The target is large ribosomal subunit protein uL29 from Nitrospirota.

Target sequence: MDVKELQQLGVSELVDKEKQLVQELFSLRFQFGSGRLENPMQIRKTKRDIARVKTILEQVKARTEGSKK

Starting binder sequence: SLRRMIRRIIESLMKNIKKLQNFYKNAEESSEEEEEEARETIEESMEQLEALRELIEALLKEGDSPRASMLLEWTDDYMEFLEEQQ

Backbone model:
């Protein structure tokens, strides 16, 4: 997932993206738990993407509040 | 069998997960009808997760299974997440 693309999104878009990725994480987890997931690295990738979105969301919120220091 | 019933519920649950993914993908454009459908999907998912929990617990009574234990934890985690969305 490209950081520059995420940084162009608004706060509400990033919140929705986080929810979308969390839904995917659980889909992958249930696939893994039932023995159907072929590549467990997808779970790690999705976890990383969620963490990245959360970090960028905090950065965007900080910029929106307009600190000039 | 317990494993077969678990697999069937997981398949149904994943369809509802996809519906919710699609809802969040377009949430800013959602109508009241789409929002109500999402709430109904969450409610159905909660019922599925409760049934899934019972089946997994029954499976664990038959024998120790790290995969089943992990699935139980993830079931509870997803229920918590969905409760926060209501």
């Amino acid at each position: 997932m490209d950081v520059k693309e995420l940084q162009q999104l608004g706060v509400s878009e990033l919140v929705d993206k986080e929810k979308q990725l969390v839904q995917e994480l659980f889909s992958l987890r249930f696939q893994f738990g039932s023995g159907r997931l072929e590549n467990p690295m997808q779970i790690r990738k999705t976890k990383r993407d969620i963490a990245r979105v959360k970090t960028i969301l905090e950065q965007v919120k900080a910029r929106t509040e307009g600190s000039k220091k | 069998s317990l494993r077969r019933m678990i697999r069937r519920i997981i398949e149904s649950l994943m369809k509802n997960i996809k519906k919710l993914q699609n809802f969040y993908k377009n949430a800013e454009e959602s109508s009241e009808e789409e929002e109500e459908e999402a709430r109904e999907t969450i409610e159905e998912s909660m019922e599925q997760l409760e049934a899934l929990r019972e089946l997994i617990e029954a499976l664990l009574k038959e024998g120790d299974s790290p995969r089943a234990s992990m699935l139980l934890e993830w079931t509870d985690d997803y229920m918590e997440f969905l409760e926060e969305q209501q």

All structures and binding outcomes described here are computed predictions, not laboratory measurements.

With W74F and E84K introduced, the binder's predicted affinity for the target falls sharply. In the starting design, W74 on helix 3 rests against target R29 and F32, while E84 makes no lasting contact. The mutant has no reliable bound pose, so contacts cannot show which mutation is responsible. The starting design remains the incumbent, the best design so far and the basis for the next mutant.

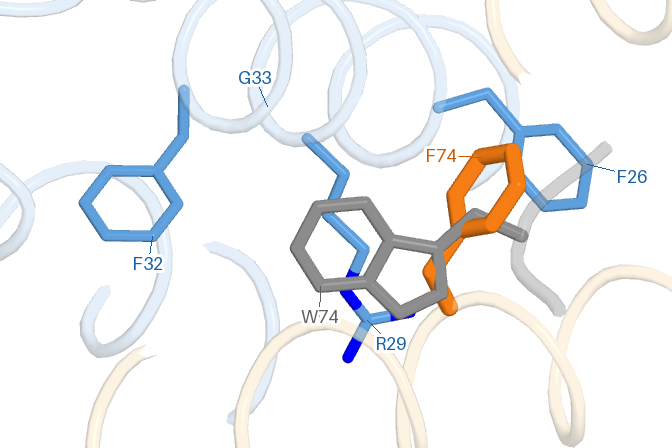
W74F near target F26, R29, F32 and G33, with the old side chain gray, the new one orange and target residues blue. Throughout, dashed lines are the polar contacts of just the one model drawn; only those that persist from model to model count as bonds in the text.

In silico, the L71Q mutant's affinity declines steeply relative to the incumbent. Binder L71, on helix 3, lies against target F30, whereas glutamine finds no stable partner. Binder E11 also loses its salt bridge to target R36, although binder D77 gains one to target R29. A polar amide probably suits the F30 ring poorly, and leucine is kept.

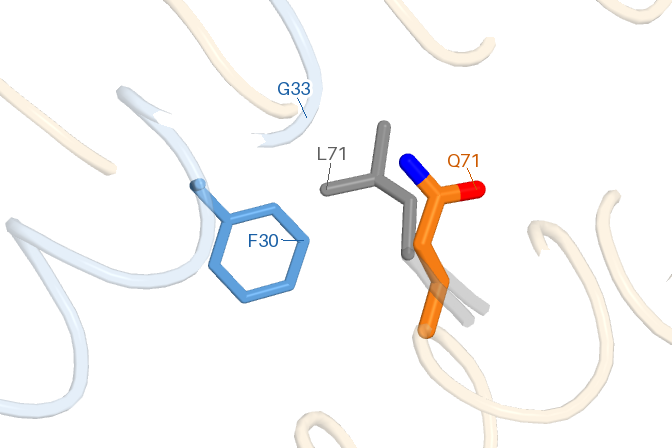
L71Q with target F30 and G33.

The model suggests that M5E leaves affinity about where it was. Neither methionine nor glutamate at this helix 1 position engages the target, which may explain why the added charge matters little. The mutation is not adopted.

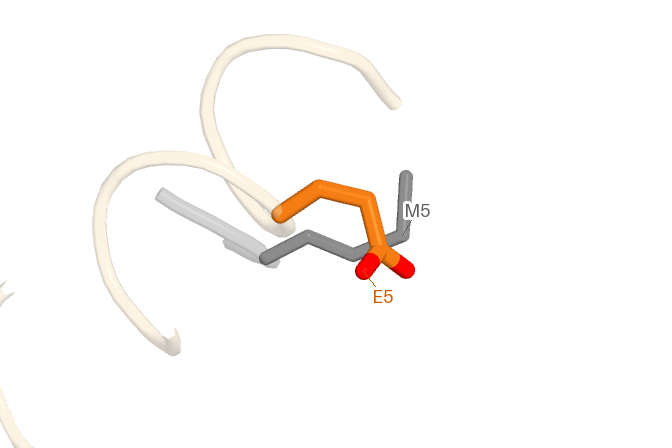
M5E, with no target residue near enough to draw.

With W74E introduced, predicted affinity falls. Glutamate still touches target R29 but gives up tryptophan's contact with target F32, suggesting that a small, charged side chain cannot replace the indole against that ring. A new salt bridge from binder D77 to target R29 and packing of binder F81 against target F26 do not make up the difference. W74 stays.

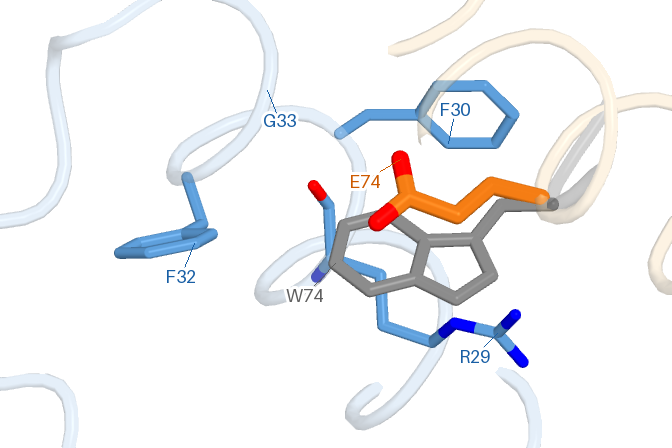
W74E with target R29, F30, F32 and G33.

The computed affinity of the mutant carrying N22E and W74F drops far below the incumbent's. Binder N22, on helix 1, has no consistent target contact, and the mutant cannot be placed on the target with confidence. W74F is the likelier cause, since both mutants containing it behave this way, but neither isolates it. Glutamate at 74 costs less, so lost bulk alone is not an adequate explanation. Both mutations are discarded.

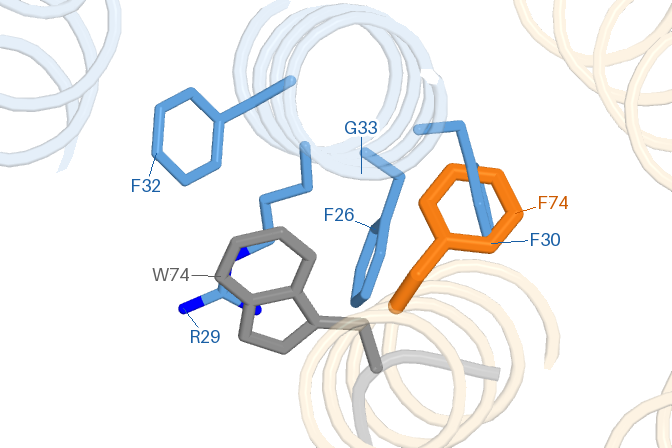
W74F overlaid on the earlier design's pose, with target F26, R29, F30, F32 and G33.

The model suggests that M14L leaves affinity higher than before. On binder helix 1, methionine contacts target Q31; leucine keeps that contact and adds target S27, while binder F81 picks up target Q23. The branched, less flexible leucine may sit more snugly between these neighboring turns of the target helix. This mutant becomes the incumbent.

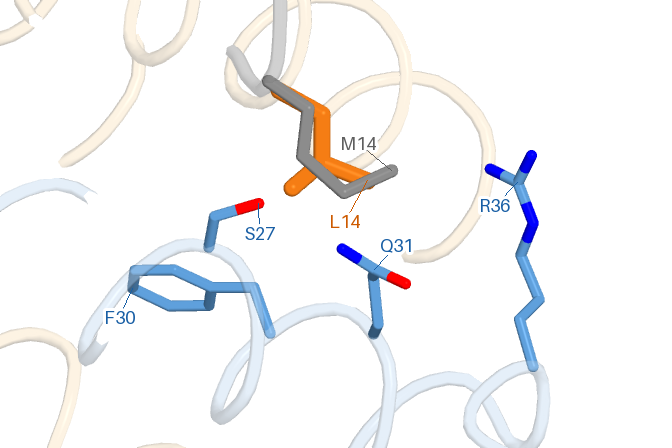
M14L with target S27, F30, Q31 and R36.

With L13K introduced, modelled affinity falls by a wide margin. Binder L13, on helix 1, leans against target F30, and the lysine mutant yields no dependable pose. The cost of burying a charge beside that nonpolar ring is a plausible cause. L13 is retained.

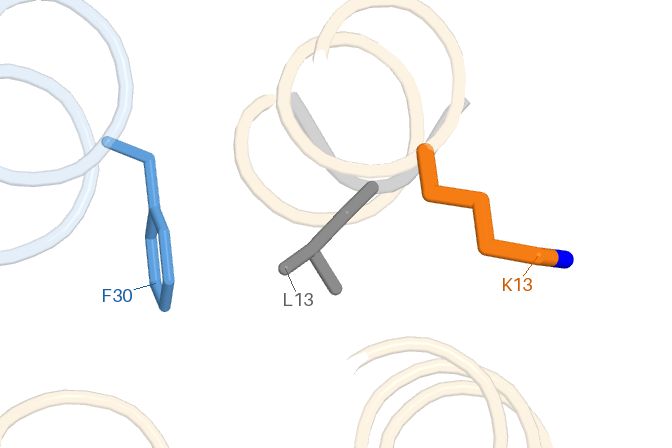
L13K overlaid on the earlier design's pose, beside target F30.

In silico, combining L14F with R67Y lowers affinity greatly relative to the incumbent. Binder F14 keeps target Q31 but trades target S27 for F30. On helix 3, position 67 moves its hydrogen bond from the backbone of target F32 to that of G33. Binder Y78 loses target F30, perhaps because the new ring at 14 competes for it, but the two mutations cannot be judged separately. Neither is kept.

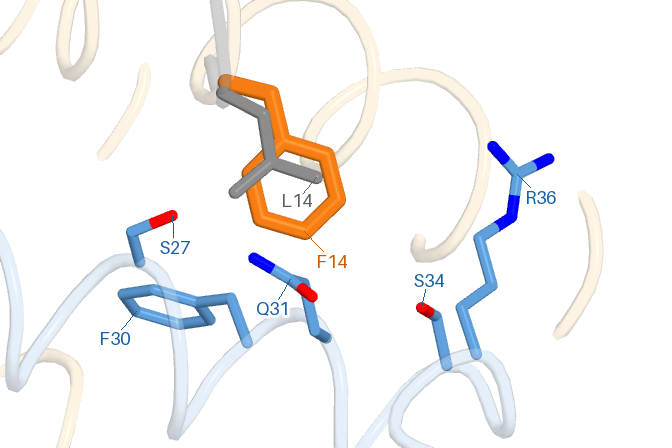
L14F with target S27, F30, Q31, S34 and R36.

The model suggests that E11T and L13F together leave affinity lower than before. On binder helix 1, the E11 salt bridge to target R36 becomes a hydrogen bond. Binder F13 still meets target F30, and binder L52 joins it, but binder I17 loses target F26 and F30. Either crowding by the larger ring or the lost charge pair could contribute. The incumbent stands.

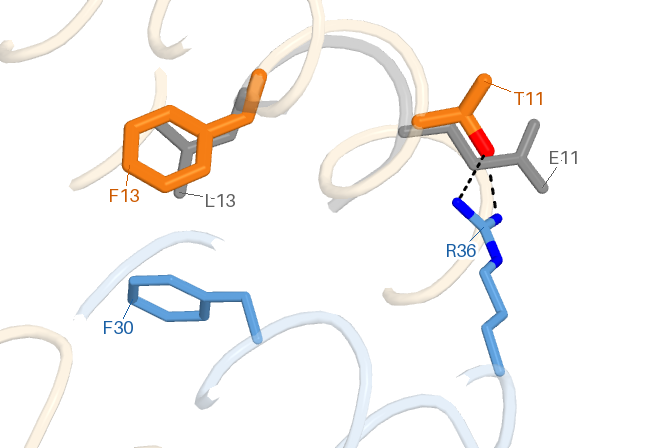
E11T and L13F with target F30 and R36.

With I17T and Q85D introduced, predicted affinity declines. Binder I17, on helix 1, spans target F26, S27 and F30; the smaller, more polar threonine touches target Q23 and S27 and neither ring. At the end of helix 3, D85 stays against target K19 but lacks glutamine's hydrogen bond to it, despite the complementary charge. Either loss may matter, and the pair is dropped.

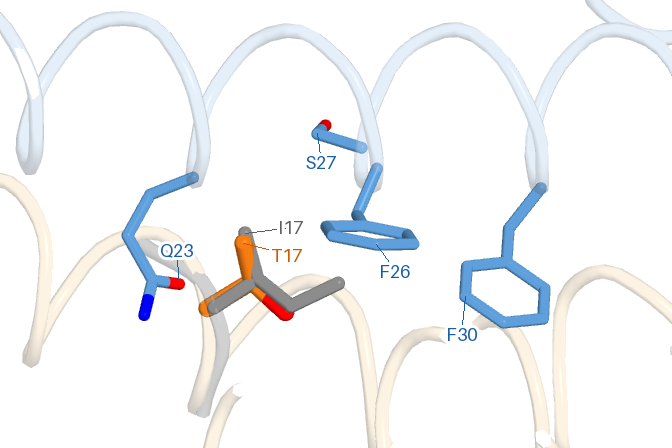
I17T with target Q23, F26, S27 and F30.

In silico, the Y78I mutant's affinity is much lower than the incumbent's. From helix 3, Y78 hydrogen-bonds to target Q23 and lies against target Q23, F26 and F30. With isoleucine, the binder adopts a different pose in which position 78 meets target R29 instead. Tyrosine's ring and hydroxyl appear to help set the binding orientation, and it is retained.

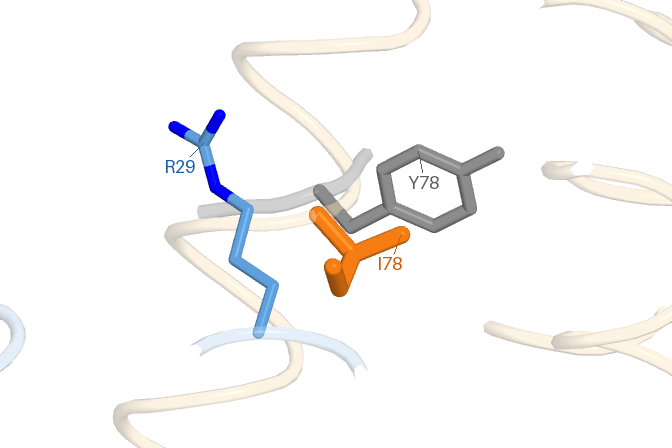
Y78I beside target R29, with the old binder overlaid on the new pose.

The model suggests that Y24F with Y78F leaves affinity lower than before. Each mutation removes a hydroxyl. Binder F78 keeps target F26 and F30 but loses its hydrogen bond and packing with target Q23. On helix 1, F24 keeps target Q23 but loses target K19 and Q20, and binder I17 also parts from both target rings. At least one hydroxyl seems useful, though this mutant cannot show which. Both tyrosines stay.

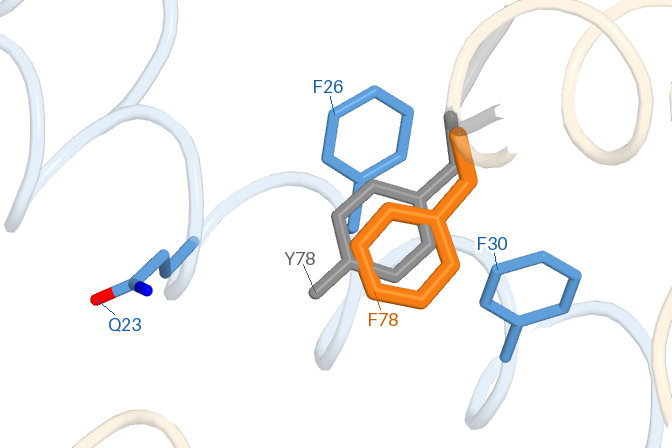
Y78F with target Q23, F26 and F30.

With L20H introduced, computed affinity holds steady. Histidine on binder helix 1 contacts target Q23 as leucine does, although binder I17 loses target F26. A site facing a polar glutamine can apparently accept either side chain. The incumbent is unchanged.

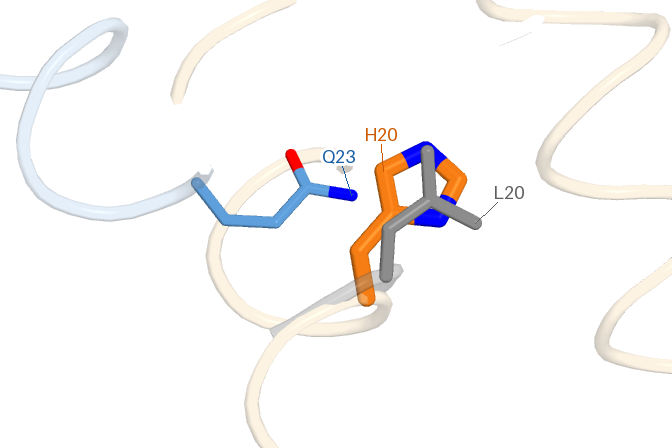
L20H beside target Q23.

In silico, the E28D mutant's affinity is on par with the incumbent's. Binder E28 sits in a loop near the acidic target E13, and aspartate lies near both target E13 and D16. Shortening the side chain preserves its negative charge, so any repulsion presumably persists. E28 remains.

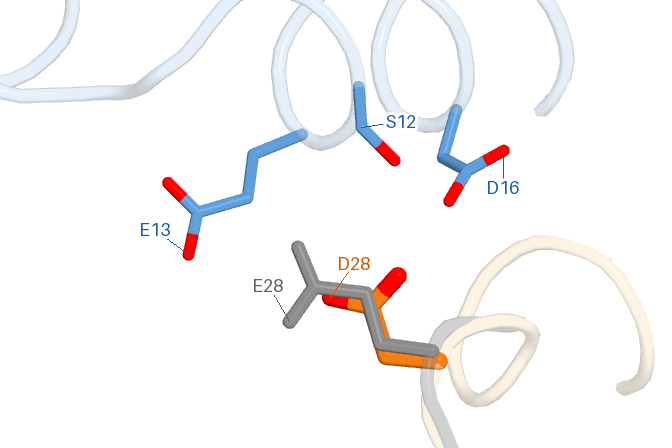
E28D with target S12, E13 and D16.

The model suggests that M70F leaves affinity far lower than before. Binder M70, on helix 3, rests on target F32. Phenylalanine reaches target R29 and G33 as well, but the pose shifts: binder L13, L14 and I17 lose target F30, Q31 and S27, respectively, and binder R7 approaches the like-charged target R36. The rigid ring seems to gain local contact at the expense of helix 1. Methionine is kept.

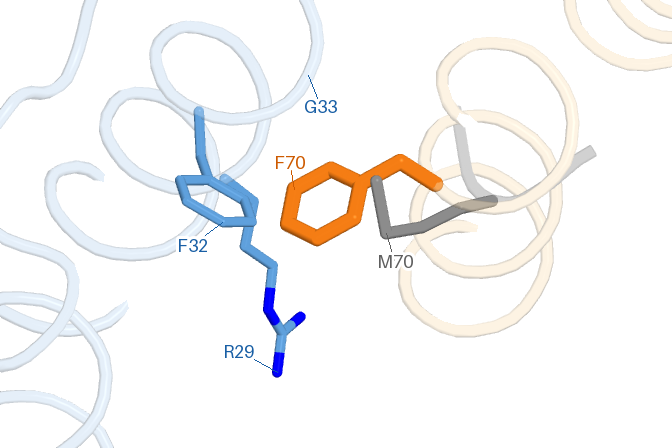
M70F with target R29, F32 and G33.

With D64P introduced, predicted affinity is essentially unchanged. This binder loop position makes no persistent target contact as either residue, and the loop appears to tolerate proline's restricted backbone. The mutation is not carried forward.

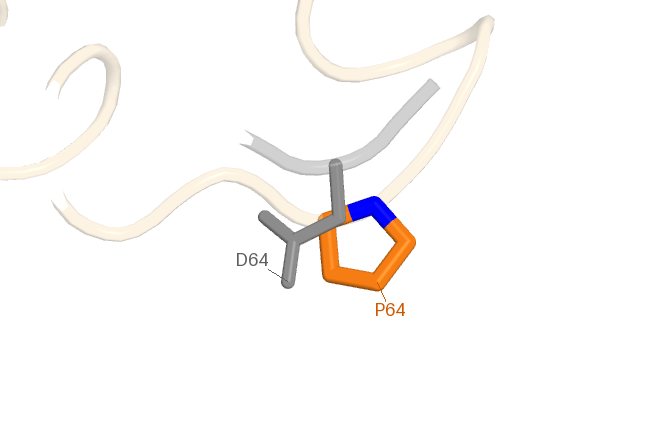
D64P, with no target residue close enough to show.

The K25T mutant's modelled affinity roughly matches the incumbent's. On binder helix 1, lysine lies against target Q20, whereas threonine hydrogen-bonds to it. The two interactions may be of similar value, and K25 stays.

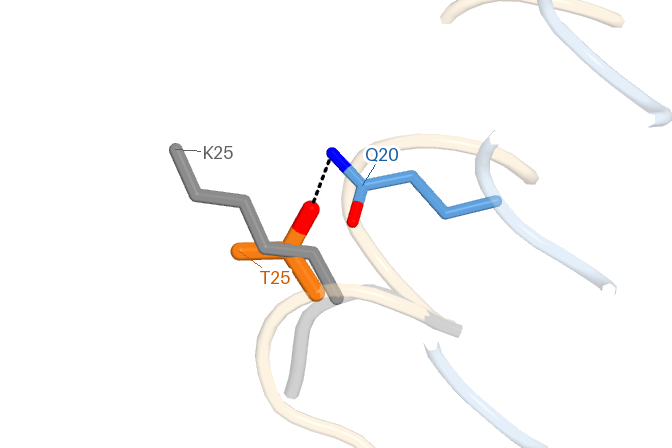
K25T beside target Q20.

The model suggests that E11S and Q21A together leave affinity higher than before. Both lie on binder helix 1. S11 replaces the salt bridge to target R36 with a hydrogen bond, and binder R7 gains a backbone hydrogen bond to the same arginine. Q21 contacts target Q23 and E24, whereas alanine only grazes target Q20 and Q23. Elsewhere, binder R67 gains target G33, while binder I17 and F81 lose target F26 and Q23, respectively. Smaller side chains may let the helix settle better, but the contacts do not clearly explain the gain, and neither mutation can be credited alone. Both join M14L in the new incumbent.

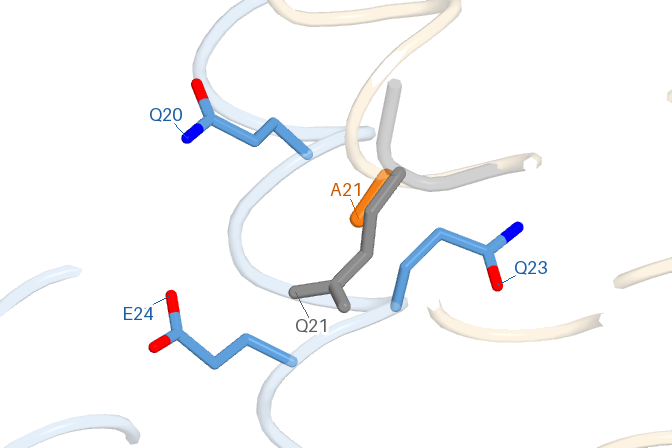
Q21A with target Q20, Q23 and E24.

With I17E introduced, predicted affinity falls steeply. Isoleucine contacts target Q23, S27 and F30; glutamate retains only S27, adding a hydrogen bond to its backbone. Binder M70 also loses target F32. As with threonine, a polar residue at 17 gives up target F30, which points to a need for a nonpolar side chain there. The mutation is rejected.

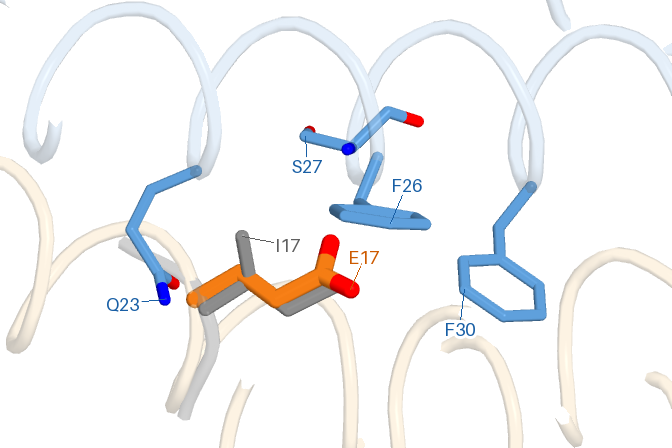
I17E with target Q23, F26, S27 and F30.

The best design overall carries E11S, M14L and Q21A. Its predicted affinity is far higher than the starting design's, and its interface is modelled with confidence.

Final binder sequence: SLRRMIRRIISSLLKNIKKLANFYKNAEESSEEEEEEARETIEESMEQLEALRELIEALLKEGDSPRASMLLEWTDDYMEFLEEQQ

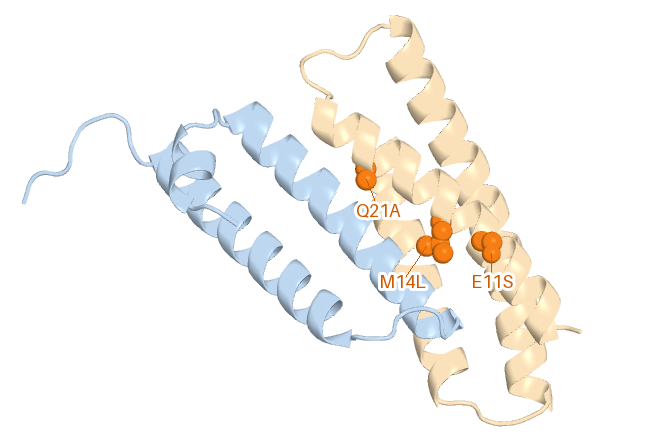
The final complex, with the target pale blue, the binder pale orange and side chains that differ from the start as orange spheres.

The predictions favor a binder that covers the target's aromatic patch of F26, F30 and F32 with well-fitted nonpolar side chains, mainly from helices 1 and 3. Aliphatic residues at binder 13, 17 and 71 surround target F30, alongside binder I10 and L52. Methionine at 70 and tryptophan at 74 suit target F32, and leucine at 14 suits target S27 and Q31. Tyrosine at 78 links target F26 and F30 with a hydrogen bond to target Q23, and is best kept together with binder Y24. Small residues at binder 11 and 21, serine and alanine, are favored as a pair, while positions 5, 20, 25, 28 and 64 tolerate the substitutions tried.

The predictions disfavor charged or polar replacements at binder 13, 17 and 71, and the loss of W74 or Y78. Added aromatic bulk is also best avoided at 70, and possibly at 13, 14 and 67, where it appears only in double mutants. Extra contact at one position is not expected to improve affinity if it disturbs the packing around target F30.